User: How can a small protein grip a surface where exposed strand backbone and greasy side chains lie among charged groups? That is the problem posed by this site on an S24 family peptidase from Sulfuriflexus.

The target: MSGGCTSDVTEPFALQALGDSMEPEFEDGAIIIVDQAAPCGNGSYVVLDYQGETHFRQYVEEDGKKYMRPLNTAYETVELAEPFSVRGVVIQKYFKRKRTHYDWTTKEIAVARVTS

The starting minibinder: SAEEQAREMAEMLESFPEEELEEALRDLMRAFASNFEIPPDEDGTKYEPVWEYVEVVKGGRRYRLLMPFAVRLN

Backbone model:
């Protein structure tokens, strides 16, 4: 077996959230499962590559433009005006004693939190 | 440390009902078999993956999961 894993387009991958840019929803150290096959919809949480860097952000579409938005308002939203590629959409989070599921097929998770 | 993170993960997994635990272990094993990523540092802090065993005993069964944790580089 090779020393590296080869990603299948349909297989999820894992990452660990670091820092506070996606607080309060994604705490520093949370283990996150990302679905590489899911299309990114407005408001979904994504891992994306932009201008040589990988980012964990909320994907936002407004007025025909696309943005990557950190959930922590201390960080600035960046327009995705140049080419970018979405590595996948967050579908699970493990933090402390809680397993959270994100259902991107309905696109309601982020909207519901904003409207409260 | 990776050892502390592994113990915290084990405690979390042990808190799940047995059926949820088995599902979570399958999902985690599939994700880590595929790939594990450490995102780039937001503030210049650098990390490396350190692999540790996460051991969970539930319902008379012992489960072991080898998974990586981000550990801060000095």
């Amino acid at each position: 077996m090779s020393g590296g894993c080869t990603s299948d387009v349909t297989e999820p991958f894992a990452l660990q959230a670091l820092g506070d840019s996606m607080e309060p929803e994604f705490e520093d150290g949370a283990i996150i499962i990302v679905d590489q096959a899911a299309p990114c919809g407005n408001g979904s949480y994504v891992v994306l590559d932009y201008q040589g860097e990988t980012h964990f952000r909320q994907y936002v579409e407004e007025d025909g433009k696309k943005y990557m938005r950190p959930l922590n308002t201390a960080y600035e939203t960046v327009e995705l005006a140049e080419p970018f590629s979405v590595r996948g959409v967050v579908i699970q989070k493990y933090f402390k004693r809680k397993r959270t599921h994100y259902d991107w097929t309905t696109k309601e998770i982020a909207v519901a939190r904003v409207t409260s | 440390s990776a050892e502390e993170q592994a113990r915290e993960m084990a405690e979390m997994l042990e808190s799940f009902p047995e059926e949820e635990l088995e599902e979570a272990l399958r999902d985690l094993m599939r994700a880590f078999a595929s790939n594990f990523e450490i995102p780039p540092d937001e503030d210049g802090t650098k990390y490396e993956p350190v692999w540790e065993y996460v051991e969970v005993v539930k319902g008379g069964r012992r489960y072991r999961l080898l998974m990586p944790f981000a550990v801060r580089l000095n």

Reply: It has to repay the cost of displacing water through packing, hydrogen bonds and charge pairing. All structures and outcomes here are computed, not measured.

User: The binder's loop residue Phe16 rests on target Arg99, and Ala24 in its second helix on target Tyr94. Is binding diminished in the F16L, A24L variant?

Reply: Yes, predicted binding is diminished. No reliable bound arrangement emerges, so contacts cannot explain the loss.

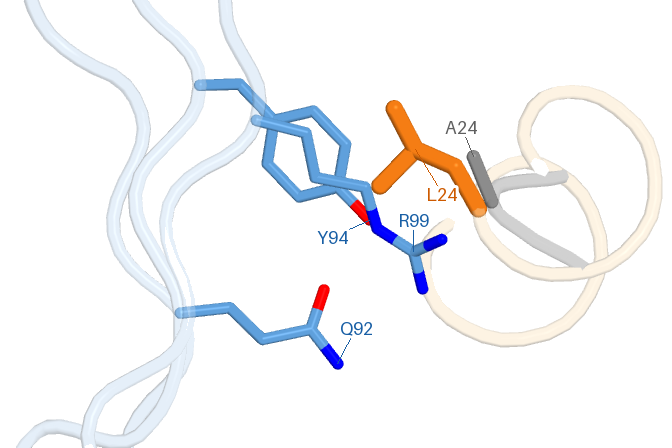
A24L overlaid on the earlier pose near target Gln92, Tyr94 and Arg99, with the old side chain gray, the new orange and target residues blue. Dashes in these pictures mark polar contacts in a single prediction; the text goes by what most predictions agree on, which may be fewer bonds.

User: In the binder's loop, Glu37 forms a salt bridge with target Arg87, while Asp41 has no lasting partner. Does the E37V, D41L variant hold on more tightly?

Reply: Seemingly yes, far more tightly in the prediction, and it becomes the running best. Val37 nestles against target Phe13 and Leu15, making backbone hydrogen bonds with Ala14 and Gln16, while Leu41 meets target Leu18. Together they probably help the loop lie along a nonpolar strand edge.

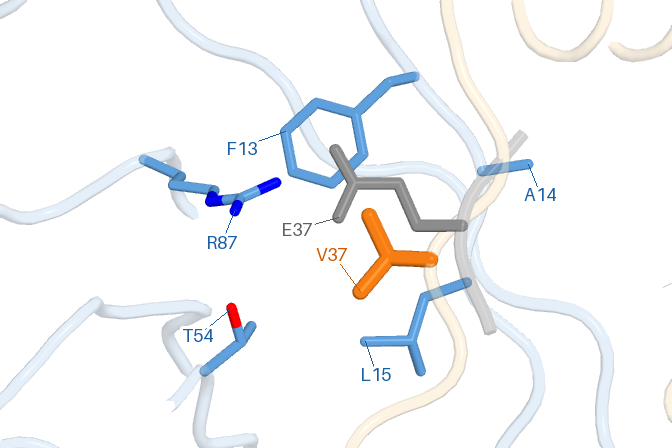
E37V beside target Phe13, Ala14, Leu15 and Arg87.

User: Binder Ala33, in the second helix, makes no stable target contact. Would A33G bind any differently from the running best?

Reply: Yes, far more weakly, as modelled. Glycine makes no stable contact either, and binder Glu20 slips off target Arg99. The added flexibility may destabilize the helix.

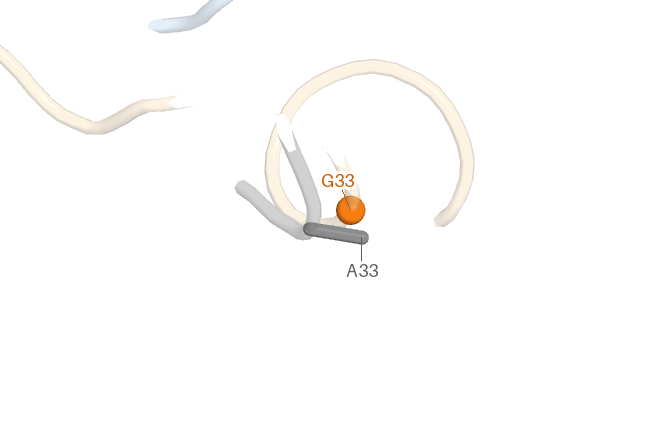
A33G, with no target residue near enough to draw.

User: Binder loop residue Asn35 touches target Phe13 and bonds to the Ala14 backbone, while Pro40 grazes target Thr54. Is binding diminished with N35G and P40K?

Reply: No; predicted binding is enhanced, and both carry forward. Gly35 keeps the backbone bond, while Lys40 meets target Glu53 and pairs backbones with Thr54, although binder Met9 leaves target Ile31. Replacing proline frees a backbone NH, which may help, but neither substitution is isolated.

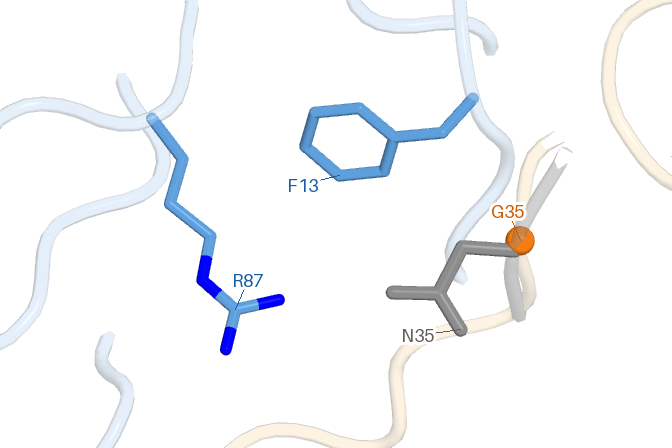
N35G near target Phe13 and Arg87.

User: In that loop, Phe36 lies against target Ala14 and Gln16, and Val37 against target Phe13 and Leu15. Does the F36W, V37M variant hold on more tightly?

Reply: Seemingly not; its predicted grip loosens. Both keep their partners, Met37 also reaches target Val47, Thr54 and Arg87, and binder Ile38 gains target Leu18. These added contacts leave the loss unexplained.

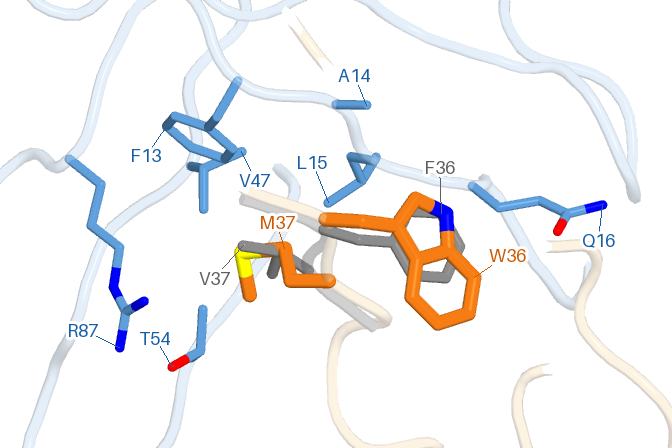
F36W and V37M among target Phe13, Ala14, Leu15, Gln16 and Val47.

User: Binder Ala24 sits against target Tyr94 and Arg99. Would A24S bind any differently?

Reply: No, essentially no differently in the prediction, so alanine stays. Serine keeps the Tyr94 contact and hydrogen-bonds to Arg99, and binder Met9 regains target Ile31. The new bond may merely replace one to water.

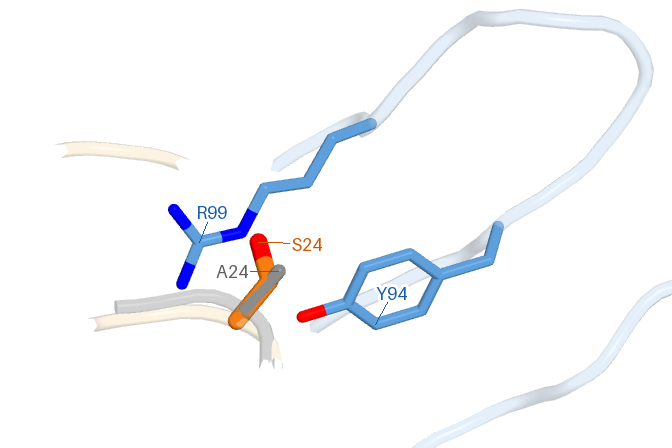
A24S beside target Tyr94 and Arg99.

User: Pro68, in the binder's second strand, has no regular target partner. Is binding diminished in the P68A variant?

Reply: No; computed binding is enhanced, making this the running best. Ala68 only brushes target Ile31, but binder Met9, Phe32 and Phe69 now close around that residue. Removing proline probably lets the strand and its neighbors settle.

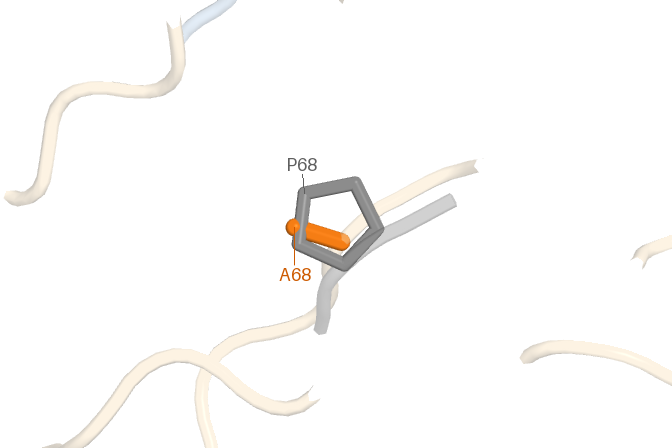
P68A, with no target residue within drawing range.

User: Binder Gly35 and Val37 bond to the target's backbone, with Val37 covering target Phe13 and Leu15. Does reverting them, through G35N and V37E, tighten the hold?

Reply: Seemingly not; the modelled grip loosens greatly. Asn35 keeps its bond to target Ala14. Glu37 recovers the salt bridge with target Arg87 but loses Leu15 and the Gln16 backbone bond, and some distant contacts lapse. Charge pairing appears a poor trade for close strand packing here.

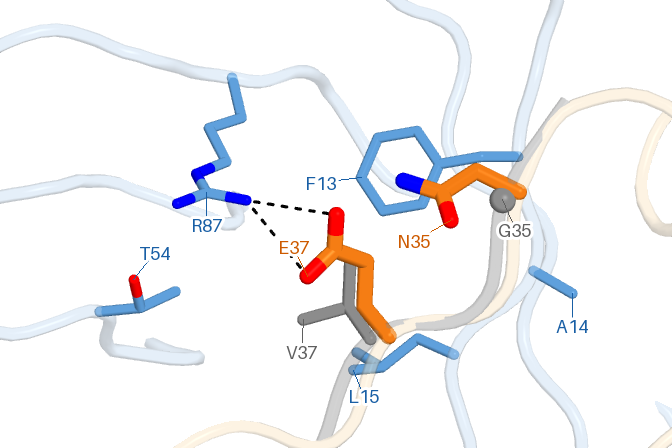
G35N and V37E near target Phe13, Ala14, Leu15 and Arg87.

User: Leu28 in the binder's second helix touches target Tyr94, and Leu41 in its loop touches target Leu18. Would L28Y with L41Y bind any differently?

Reply: Yes, far more weakly by prediction, with no trustworthy placement on the target. The rings may be too bulky, but there are no contacts to confirm that.

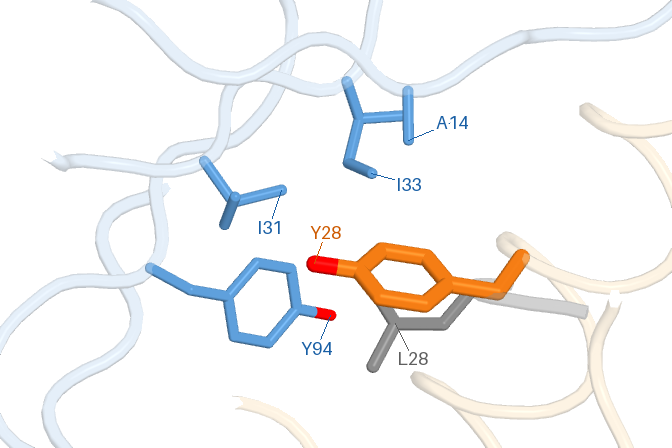
L28Y near target Ala14, Ile31, Ile33 and Tyr94.

User: Is binding diminished when those same leucines, on target Tyr94 and Leu18, undergo L28K and L41M?

Reply: Yes, predicted binding is greatly diminished, again without a dependable complex. Burying lysine's charge could be costly, though methionine may share the blame.

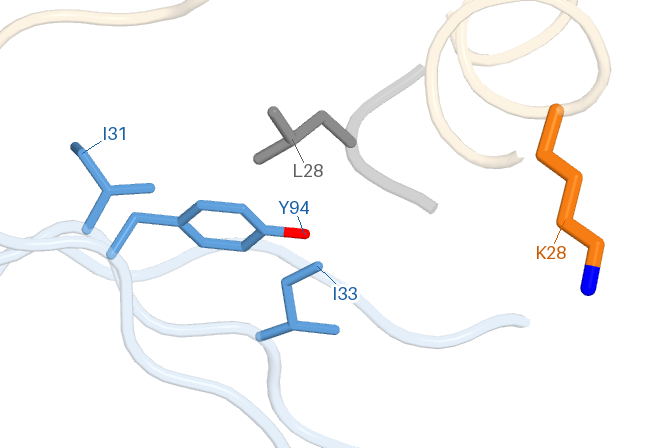
L28K overlaid on the earlier pose near target Ile31, Ile33 and Tyr94.

User: Met12, in the binder's first helix, lies along target Tyr94, Phe95, Lys96 and Arg97. Does the M12L variant hold on more tightly?

Reply: Seemingly not; its computed grip stays similar, and methionine remains. Leucine touches the same residues, presumably because it is comparably sized and nonpolar.

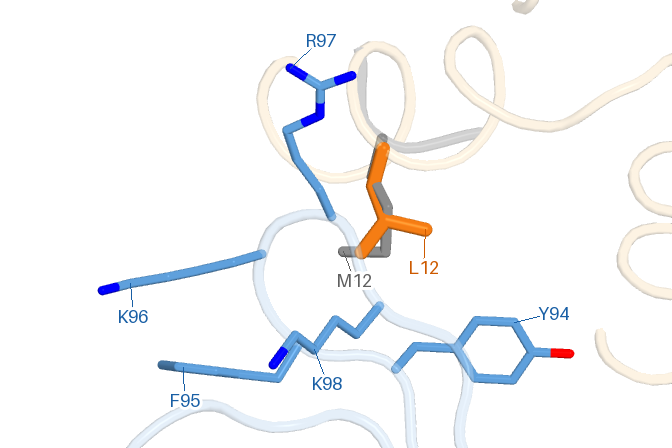
M12L beside target Tyr94, Phe95, Lys96 and Arg97.

User: Binder loop residue Pro39 contacts target Leu15 and Phe56, while Lys40 contacts target Glu53, His55 and the Thr54 backbone. Would P39I with K40E bind any differently?

Reply: No, essentially no differently as modelled, so neither is kept. Ile39 adds target Thr54 and His55, but Glu40 disengages and binder Val37 loses its bond to target Gln16. Gains and losses may cancel.

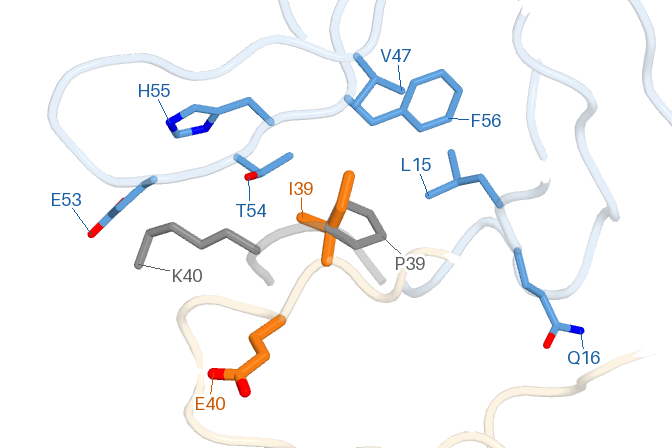
P39I and K40E near target Leu15, Glu53, Thr54, His55 and Phe56.

User: Ser15 in the binder's first helix skims target Arg97, and Leu28 leans on target Tyr94. Is binding diminished with S15W and L28Y?

Reply: Yes, sharply diminished in the prediction. Trp15 lies against Arg97 and Tyr28 against target Ile33 and Tyr94, but binder Met12 loses target Tyr94 and Phe95. The extra bulk may pry neighboring contacts apart.

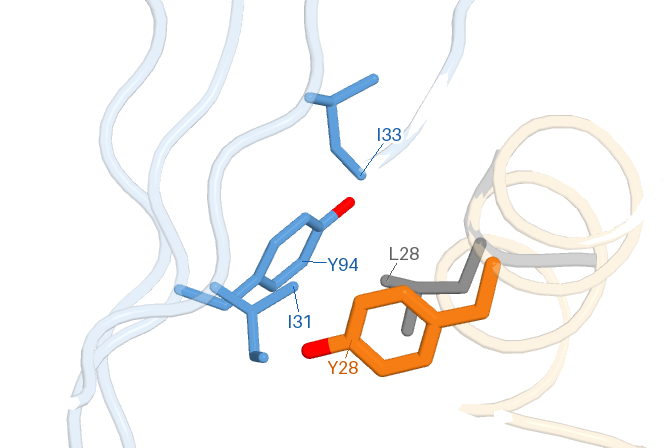
L28Y beside target Ile31, Ile33 and Tyr94.

User: Glu20 in the binder's second helix pairs with target Arg99, and Tyr47 in its first strand touches target Leu18. Does the E20D, Y47F variant hold on more tightly?

Reply: Seemingly not; its predicted grip loosens greatly. Asp20 scarcely reaches Arg99, Phe47 meets target Arg87 instead of Leu18, and binder Met67 and Phe69 leave target Ile31. The shorter acid, the missing hydroxyl or both may shift the binder's seating.

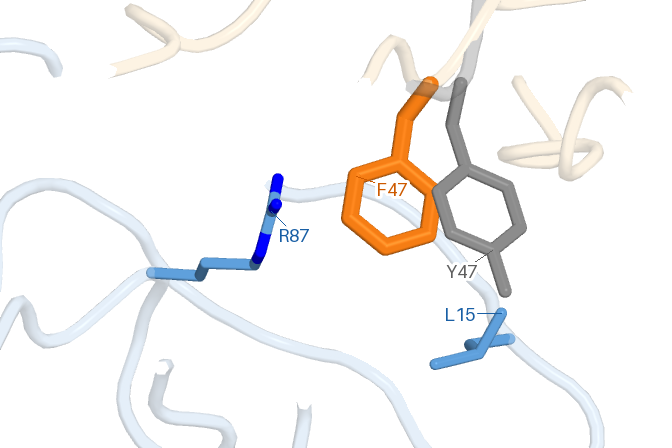
Y47F near target Leu15 and Arg87, with the old binder overlaid on the new pose.

User: Asp27 in the binder's second helix hydrogen-bonds to target Gln92 and pairs with Arg99, while binder Tyr47 touches target Leu18. Would D27L with Y47L bind any differently?

Reply: Yes, far more weakly, as computed. Leu47 keeps its partner, and Leu27 contacts target Pro12, Ile33 and Gln92 without the polar bonds. Binder Glu20 and Ala24 also lose packing against Arg99, suggesting that nonpolar contact cannot replace this network.

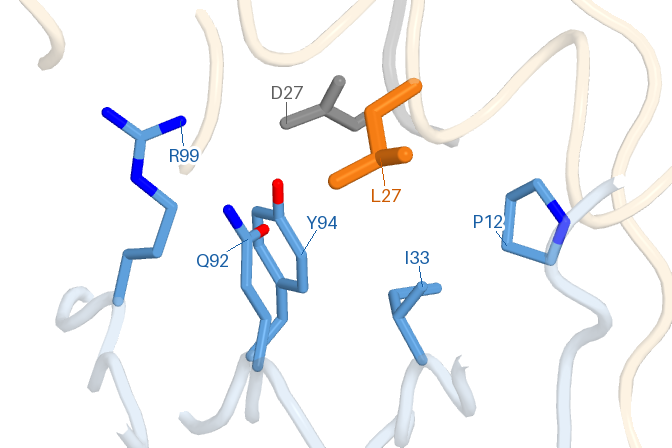
D27L among target Pro12, Ile33, Gln92 and Arg99.

User: Glu23, on the same binder helix, also pairs with target Arg99, and Lys40 lies along target Glu53 to His55. Is binding diminished with E23L and K40I?

Reply: No, predicted binding is undiminished but no better, so neither is kept. Leu23 hardly reaches Arg99, and binder Glu20 loses its salt bridge too, while Ile40 preserves lysine's contacts. Those bridges may contribute little.

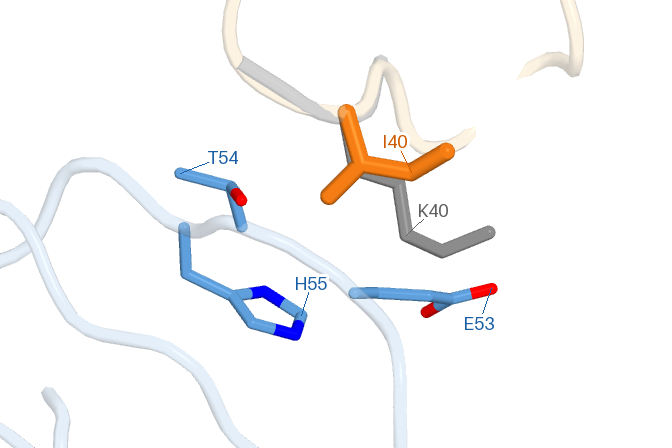
K40I beside target Glu53, Thr54 and His55.

User: Does K40R alone, along that same target stretch, tighten the hold?

Reply: Seemingly not; the modelled grip stays similar, and lysine remains. Arg40 retains target Glu53 and the Thr54 backbone bond, but loses His55 and approaches the like-charged Arg57. Side chain identity seems secondary here.

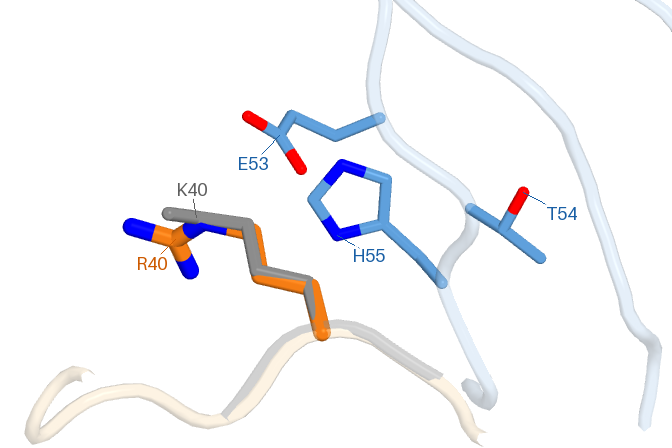
K40R beside target Glu53, Thr54 and His55.

User: Binder Glu20 pairs with target Arg99, and Ala24 fits against target Tyr94 and Arg99. Would E20Q with A24D bind any differently?

Reply: Yes, more weakly by prediction. Gln20 still touches Arg99, and Asp24 gains a salt bridge to it and a hydrogen bond to Tyr94. However, binder Glu23 loses its bridge and Asp27 leaves target Gln92, so the relocated acid may disturb its neighbors.

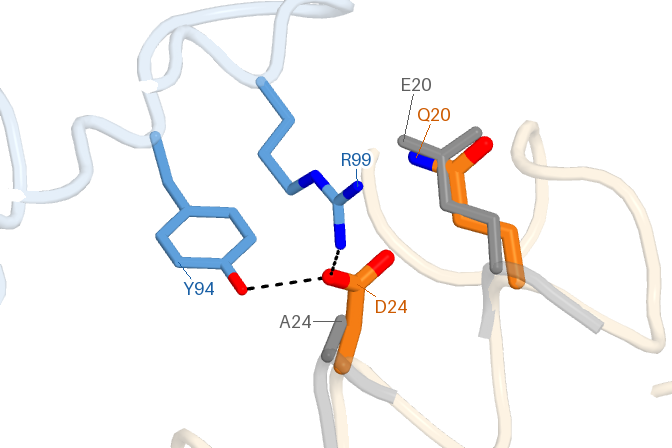
E20Q and A24D near target Tyr94 and Arg99.

User: Binder Met12 spans target Tyr94 to Arg97, and Ala24 adjoins target Tyr94 and Arg99. Is binding diminished with M12F and A24V?

Reply: Yes, computed binding is diminished. Phe12 trades target Phe95 for Lys98, and Val24 keeps alanine's partners, but the binder's nearby acids lose contacts with target Arg99 and Gln92. Crowding is a plausible cause.

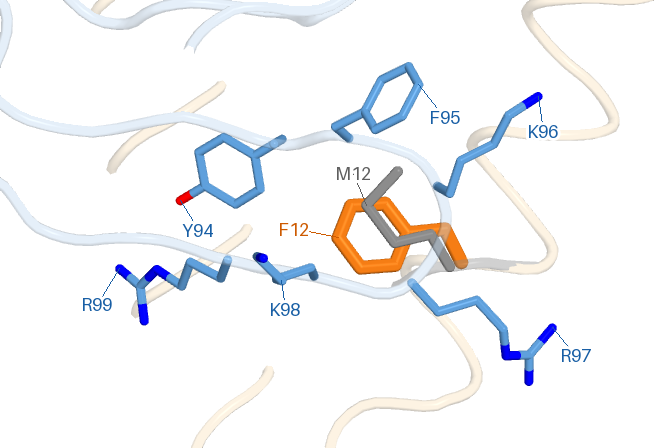
M12F beside target Tyr94 through Arg99.

User: Which design comes out best overall?

Reply: The one carrying N35G, E37V, P40K, D41L and P68A, which is predicted to bind far more strongly than the start.

Its sequence: SAEEQAREMAEMLESFPEEELEEALRDLMRAFASGFVIPKLEDGTKYEPVWEYVEVVKGGRRYRLLMAFAVRLN

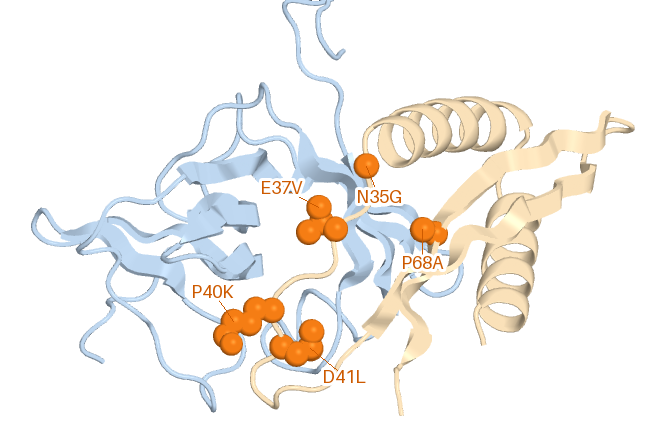
The final complex, with the target pale blue, the binder pale orange and side chains that differ from the start as orange spheres.

User: What does this target want from a binder?

Reply: The predictions favor a binder loop that pairs its backbone with target Ala14, Gln16 and Thr54, with nonpolar Val37 on target Phe13 and Leu15, and Leu41 on target Leu18. Glycine suits binder position 35 alongside a non-proline residue at 40, where varied side chains are tolerated. Alanine is favored over proline at 68, apparently letting its neighbors gather around target Ile31.

On the binder's helices, they favor methionine or leucine at 12, a small residue at 24 and leucine at 28, all against target Tyr94, with Asp27 linking target Gln92 and Arg99. They also favor keeping binder Glu20 and Tyr47.

They disfavor glycine at binder position 33 and, judging only from paired substitutions, an acid at 37, added bulk at 36 and 37, and bulk or charge at 24 or 28. Extra contacts alone do not ensure stronger predicted binding.